Engineer: The target is a PD-(D/E)XK nuclease domain-containing protein from Prevotellaceae.

Target sequence: MALLYSTQKKENFVFEEHFRFILKNIFYLCGFKVSEEQQMSAGRIDLVVETSENIYILELKMSDNGGVVSASYQISSRHYADAYAASSKPVISLALEFDRQSRGLIDWKKL

Starting minibinder: MSAEEREIVVRILEDRLIDYLRRNGVPYDEDEIEAAAEFAYDVLVIMLALDADDGFRARRRRRR

Here is the predicted structure of the unmutated complex.
């Protein structure tokens, strides 16, 4: 059933999973190579986007869930960049913070 | 990049995503699609800037 997200909306529940699904599809439709890395380390879902120049490891956290500080910690503690160390492109890790109230990217950090 | 250019690109992203979801029978909330398209655009701008970065600007952005 493809309606799970809508049933959680009225509880004002965190919509991070549906939001990541939407972002994955947007980047895919833009022509980037996109990978989802589910359960690679402790069950955290990451998004990997490859451009012509770089491989981006994107970690998203909501402002009320630790934001860019928590995202930065997870990227470094889970060693995601090490999994791509042998690639021919540079690997860039981005910690991203989304704020539900302002509905936007309010902070980010390149590791 | 102007606010007009941003709005145009975001609209294109929204339209393409909605068309994709509709064709695949996936339900969606227009407000969530708009927010995600705006977020994706802002991340795209960051990635494009980093892709274009030359040796003069190659450095890690610190948490503000």
């Amino acid at each position: 059933m493809a309606l799970l997200y809508s049933t959680q909306k009225k509880e004002n529940f965190v919509f991070e999973e549906h939001f990541r699904f939407i972002l994955k599809n947007i980047f895919y439709l833009c022509g980037f190579k996109v990978s989802e890395e589910q359960q690679m380390s402790a069950g955290r879902i990451d998004l990997v986007v490859e451009t012509s120049e770089n491989i981006y490891i994107l970690e998203l956290k909501m402002s009320d869930n630790g934001g860019v500080v928590s995202a930065s910690y997870q990227i470094s503690s889970r060693h995601y960049a090490d999994a791509y160390a042998a690639s021919s492109k540079p690997v860039i890790s981005l910690a991203l913070e989304f704020d539900r109230q302002s509905r936007g990217l309010i902070d980010w950090k390149k590791l | 990049m102007s606010a007009e250019e941003r709005e145009i690109v975001v609209r294109i992203l929204e339209d393409r995503l909605i068309d994709y979801l509709r064709r695949n029978g996936v339900p969606y909330d227009e407000d969530e699609i708009e927010a995600a398209a705006e977020f994706a655009y802002d991340v795209l701008v960051i990635m494009l800037a980093l892709d274009a970065d030359d040796g003069f600007r190659a450095r890690r952005r610190r948490r503000r």

Analyst: All structures and binding outcomes here come from a model, and none is measured.

Engineer: What does L21→F/E38→L/V43→I do to the starting binder?

Analyst: It is predicted to be harmless, with no gain. On the binder's first helix, the ring at position 21 meets target F21, I22 and N25, where leucine only grazed F21. On the second helix, I43 adds target F98 to its contacts with F27 and L96, but binder F39 loses L96. Position 38 still just brushes target R103. The start remains the baseline, the design we compare against.

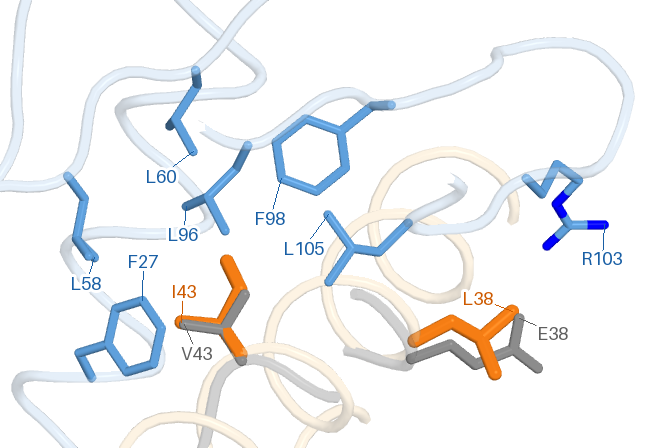
V43→I and E38→L near target F27, L96, F98 and R103, with old side chains gray, new ones orange and target residues blue. In every panel, a dashed line is a polar contact in that particular model; the text goes by what most predictions agree on, which may be fewer bonds.

Engineer: How about E32→P/A35→G/L50→Y?

Analyst: The prediction is neutral, so the baseline stays. Proline keeps target F15 but gives up Y5 and the hydrogen bond to H18, and glycine loses the contact with R103. Farther along the second helix, tyrosine retains target Y56, I92 and K110 and adds W108. Gains and losses may cancel.

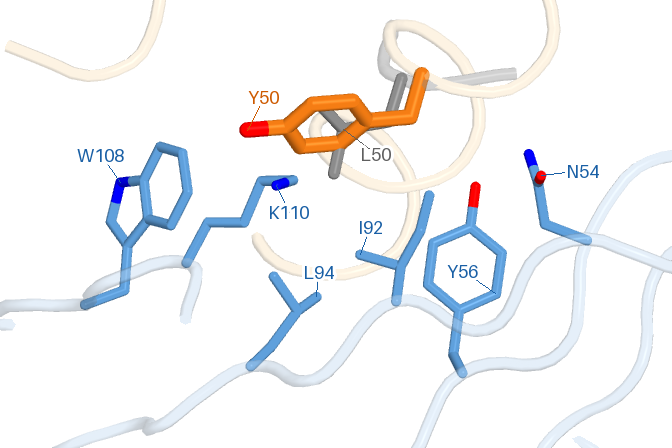
L50→Y among target Y56, I92, W108 and K110.

Engineer: And L21→M/A36→V/L50→E?

Analyst: These are predicted to be harmless too, and are not kept. Methionine rests on target F21, and valine adds L23 to alanine's contacts with F19 and I22. Glutamate loses target I92 but stays against Y56 and forms a salt bridge with K110, which may explain why a charge is tolerated there.

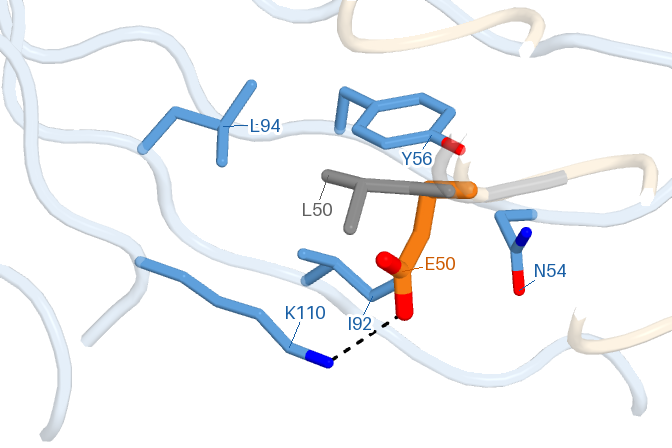
L50→E beside target Y56, I92 and K110.

Engineer: What happens with A36→T/L44→Q/R59→V?

Analyst: Predicted binding is about the same, and the baseline holds. Threonine, shaped much like valine, also reaches target L23. Glutamine lies against target F27 and C30 as well as the F32 that leucine touched. Position 59 has no stable contact either way.

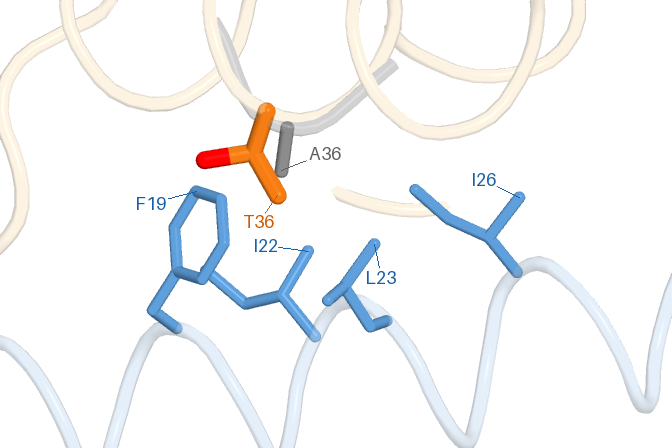
A36→T facing target F19, I22, L23 and I26.

Engineer: What about A35→L/F39→V/V43→I?

Analyst: That design is predicted to be helpful and becomes the baseline. L35 trades target R103 for F15, F19 and R100. V39 keeps target F19, L23 and L105 and gains G104, while giving up the ring's reach to L60, L96 and F98. I43 adds target L58 and L105. Binder R6 and D42 also gain hydrogen bonds to the backbone of target R103 and L105. A smaller residue between two larger ones may seat the helix better, but no single substitution can take the credit.

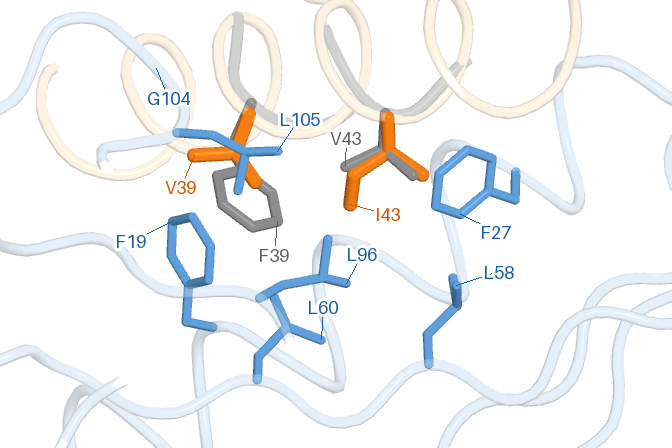
F39→V and V43→I with target F19, F27, L58, L96 and L105.

Engineer: From there, L13→I/L35→K/A40→R?

Analyst: The model predicts this to be very harmful, and it is dropped. No reliable bound arrangement emerges, so there are no new contacts to read. In the baseline, L13 skims target I26 and C30, L35 lies on F15, F19 and R100, and A40 sits against I26. Putting long, positive side chains on this largely hydrophobic surface is a plausible cause.

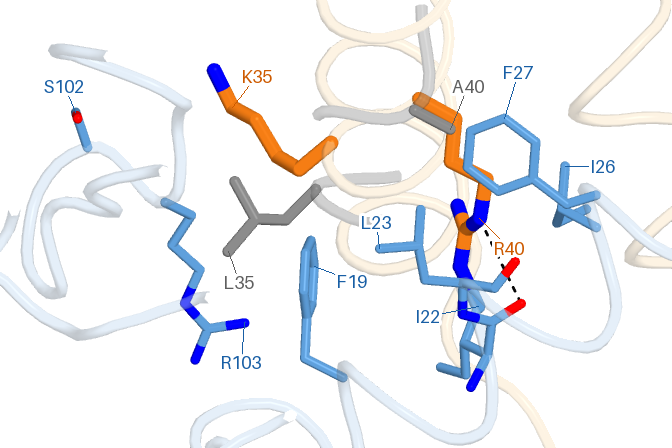
L35→K and A40→R near target F19, I26, F27 and R103.

Engineer: How does R6→N/R16→Y/Y28→I fare?

Analyst: It is predicted to be harmful, so we keep the baseline. The two arginines donated hydrogen bonds to the target backbone, R6 at R103 and R16 at L29. Asparagine makes no lasting contact, and tyrosine simply leans on L29. I28, in the binder's loop, gains only a faint touch on target H18. The lost hydrogen bonds may be the cost.

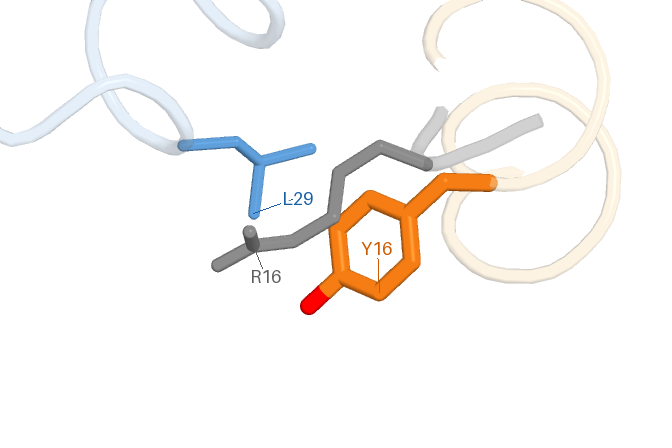
R16→Y next to target L29.

Engineer: And L50→V alone?

Analyst: That substitution is predicted to be harmful and is discarded. Valine keeps target I92 and K110 and gains W108, but loses Y56. Leucine, tyrosine and glutamate all reached Y56, so valine may be too short, and its branching also suits a helix less well. Farther off, binder R6 loses its hydrogen bond to target R103.

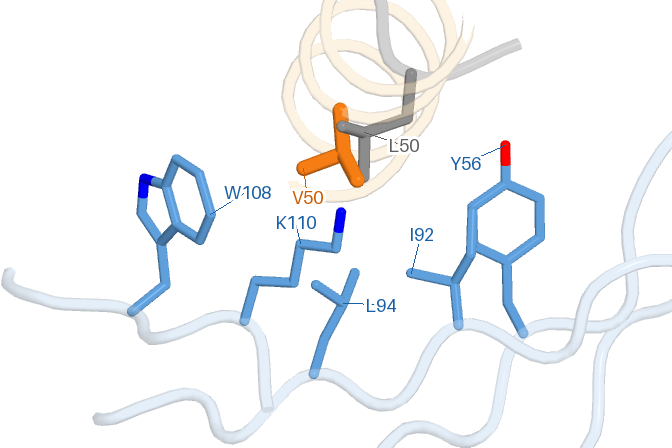
L50→V with target Y56, I92, W108 and K110.

Engineer: What of Y20→H/L21→F/E38→L?

Analyst: Together they are predicted to be helpful, and all three enter the baseline. Histidine keeps tyrosine's contact with target L29. The new phenylalanine moves position 21 from target L3 onto target F21 and N25. L38 stays against target R103 despite losing glutamate's salt bridge. Better packing of the first helix may be responsible. The substitutions at 21 and 38 were in an earlier neutral design, but its other residues differed, so that doesn't single out histidine.

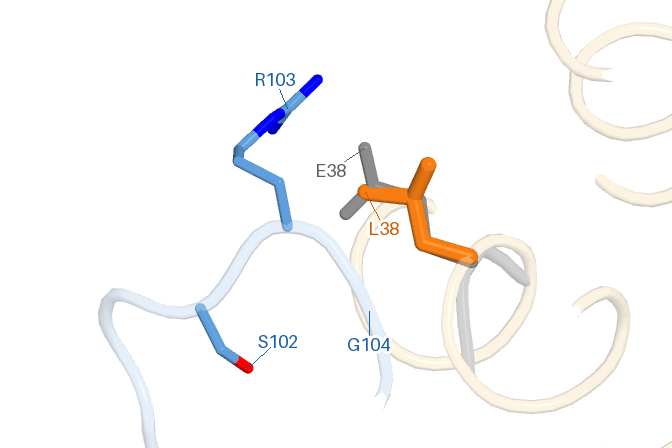
E38→L beside target S102, R103 and G104.

Engineer: What does L17→V do?

Analyst: On its own it is predicted to be helpful, and it is carried forward. Leucine touched target N25 and I26, whereas valine touches I26 and L29. Binder F21 and I33 both gain contact with target I22. I infer that the shorter side chain lets its neighbors settle against the target helix.

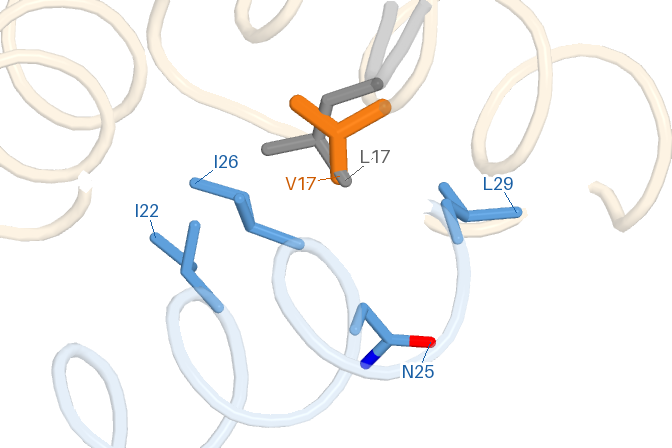
L17→V facing target I22, N25, I26 and L29.

Engineer: How about A36→I/A37→M/I43→M?

Analyst: This is predicted to be strongly harmful and is set aside. The binder shifts on the target. I36 keeps target I22 but loses F19, and M37 finds no steady partner where alanine grazed I26. M43 keeps target L96 but exchanges F27 and L58 for L23 and L105. Binder V17 comes off target I26 and L29. Added bulk probably displaces the helices, though the three effects can't be separated.

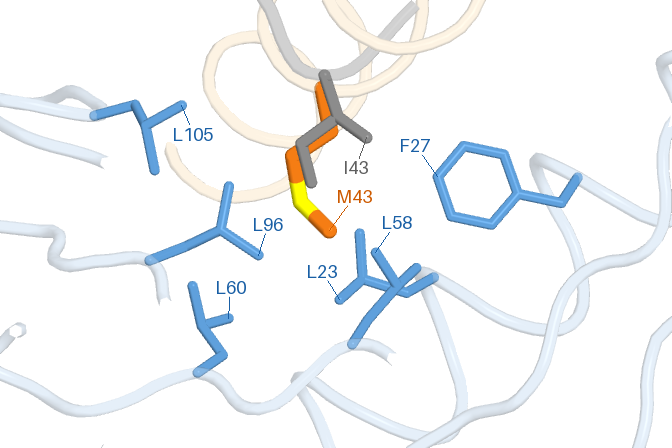
I43→M among target L23, F27, L58, L96 and L105.

Engineer: And I33→V?

Analyst: It is predicted to be harmless, leaving the baseline as it is. Both side chains rest on target I22, so isoleucine's extra carbon appears dispensable.

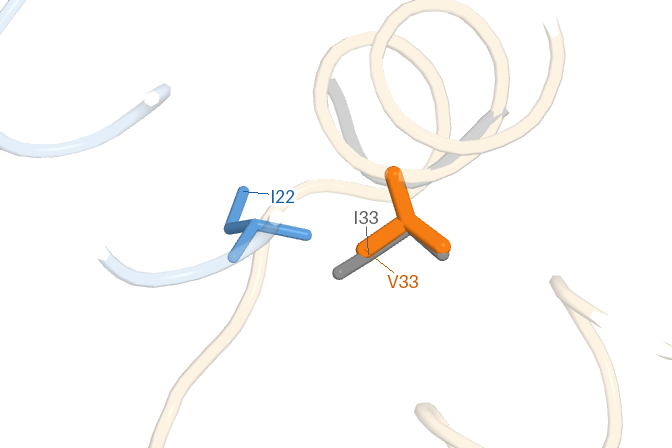
I33→V beside target I22.

Engineer: What comes of R16→M/E30→D/F56→L?

Analyst: No real change is predicted, and none is kept. In this baseline R16 only skims target L29, while methionine lies against both I26 and L29, without evident benefit. Positions 30 and 56 have no stable target contact before or after.

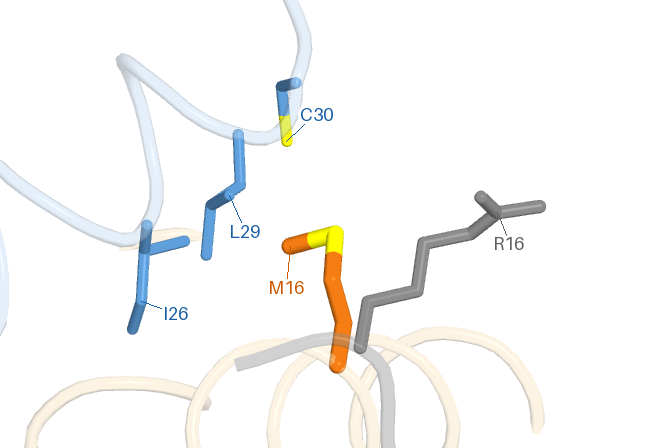
R16→M near target I26, L29 and C30.

Engineer: What about E32→A/I33→P/D42→E?

Analyst: The prediction is that they are harmful, so the baseline stands. Alanine keeps target F15 but loses the hydrogen bond to H18. Proline still touches target I22, and E42 preserves the hydrogen bond to the L105 backbone while adding G104. Binder V39 and A40 lose target L23 and F27. The H18 bond was also lost in an earlier neutral design, so proline distorting the helix or the longer acid altering its seating may matter more.

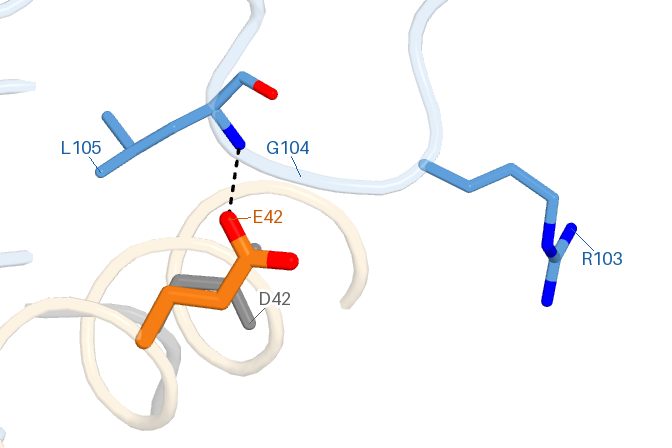
D42→E alongside target R103, G104 and L105.

Engineer: And R16→M/D54→A/G55→S?

Analyst: That set is predicted to be harmless but is not adopted. Methionine rests on target L29. Alanine gives up binder D54's hydrogen bond to target N54, and position 55 just grazes target E53 either way. That peripheral bond seems to be optional.

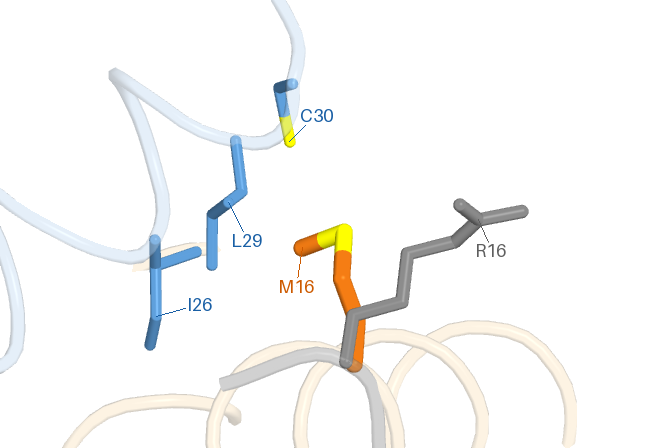
R16→M with target I26, L29 and C30.

Engineer: Does R64→Q matter?

Analyst: It is predicted to make no difference, and the baseline stays. This is the binder's terminal residue, and neither side chain holds on to the target.

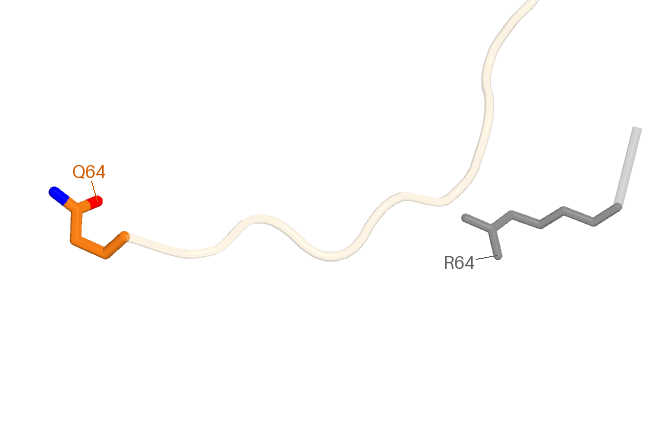
R64→Q, with the old binder laid onto the new pose and no target residue close enough to draw.

Engineer: What about I18→R?

Analyst: Harmless is the prediction, with no gain to carry forward. Position 18 is on the first helix but has no steady target contact with either residue, which probably lets it accept a charge.

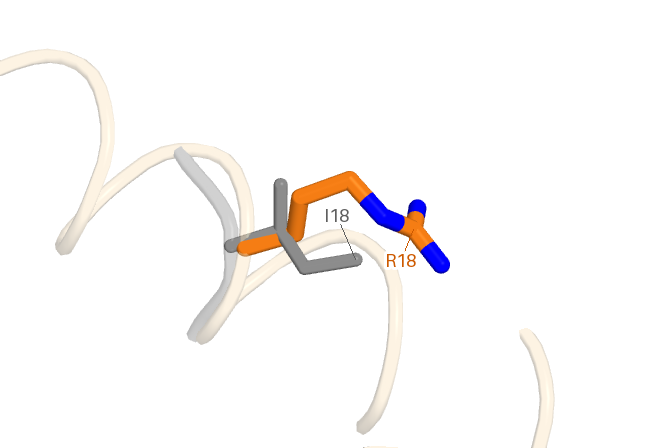
I18→R, with no target residue near enough to draw.

Engineer: How does I33→V/F56→L/R63→L turn out?

Analyst: It comes out level with the baseline in the prediction and doesn't replace it. Valine again keeps target I22, while positions 56 and 63, late in the second helix, make no lasting target contact.

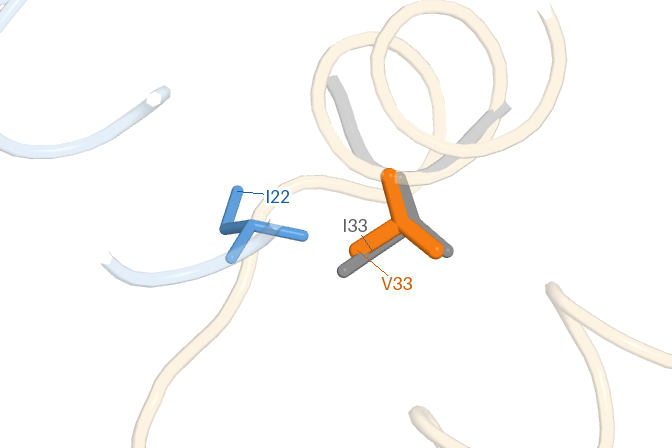
I33→V against target I22.

Engineer: And R16→M/A52→G/F56→L?

Analyst: These are predicted to be harmless, and the baseline is unchanged. Methionine again improves on arginine's glancing contact by reaching target I26 and L29, while binder V39 loses target L23. Positions 52 and 56 form no stable contact with the target.

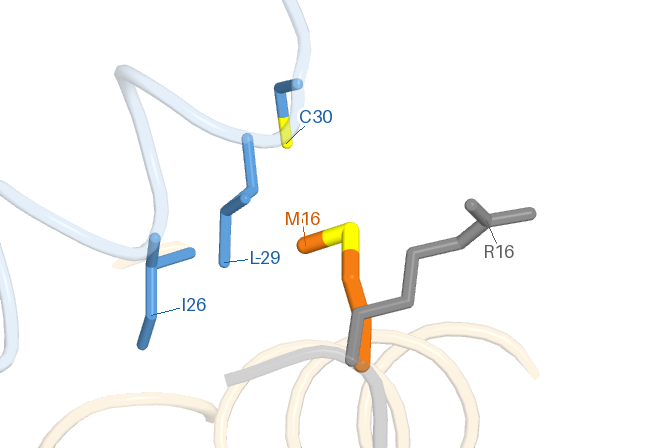
R16→M beside target I26, L29 and C30.

Engineer: Which design is best overall?

Analyst: The one carrying L17→V/Y20→H/L21→F/A35→L/E38→L/F39→V/V43→I. It is predicted to bind far better than the start, with a confidently modelled interface.

Final sequence: MSAEEREIVVRILEDRVIDHFRRNGVPYDEDEIELAALVAYDILVIMLALDADDGFRARRRRRR

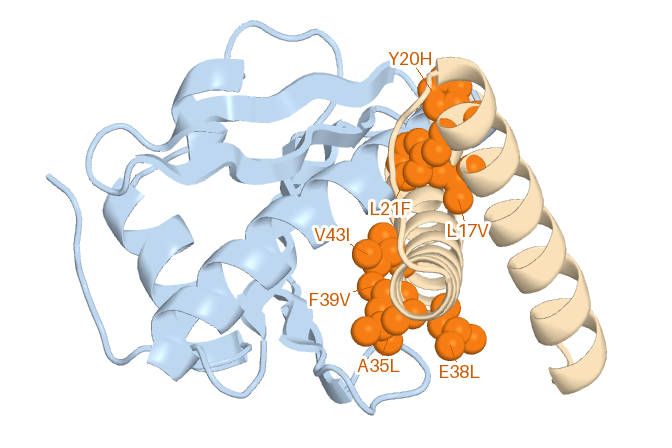
The final complex, with the target pale blue, the binder pale orange and side chains that differ from the start as orange spheres.

Engineer: So what does this target want from a binder?

Analyst: The predictions favor two helices with closely fitted hydrophobic side chains. The second carries most of the interface: leucine at 35 and valine at 39 by target F19, small residues at 36 and 40, and isoleucine at 43 against target F27, L58 and L96. Binder L44, I46 and M47 extend that surface to target F32, W108 and Y56, and position 50 appears to need enough length to reach Y56. On the first helix, valine is favored over leucine at 17, with L13, H20 and F21 covering the target helix from F21 to L29.

Polar contacts border this core in the best model. Binder R6 and D42 bond to the target backbone at R103 and L105, and binder D51 to target T51, N54 and Y56. Binder positions 18 and 64 tolerate the changes tried, as do 56, 59 and 63 in combinations.

The predictions argue against valine at 50. Less certainly, since these come in groups, they disfavor positive charges at 35 and 40, added bulk at 36 and 37 with methionine at 43, proline at 33, and losing R6. Extra contacts alone often bring no predicted gain, and fit appears to matter more.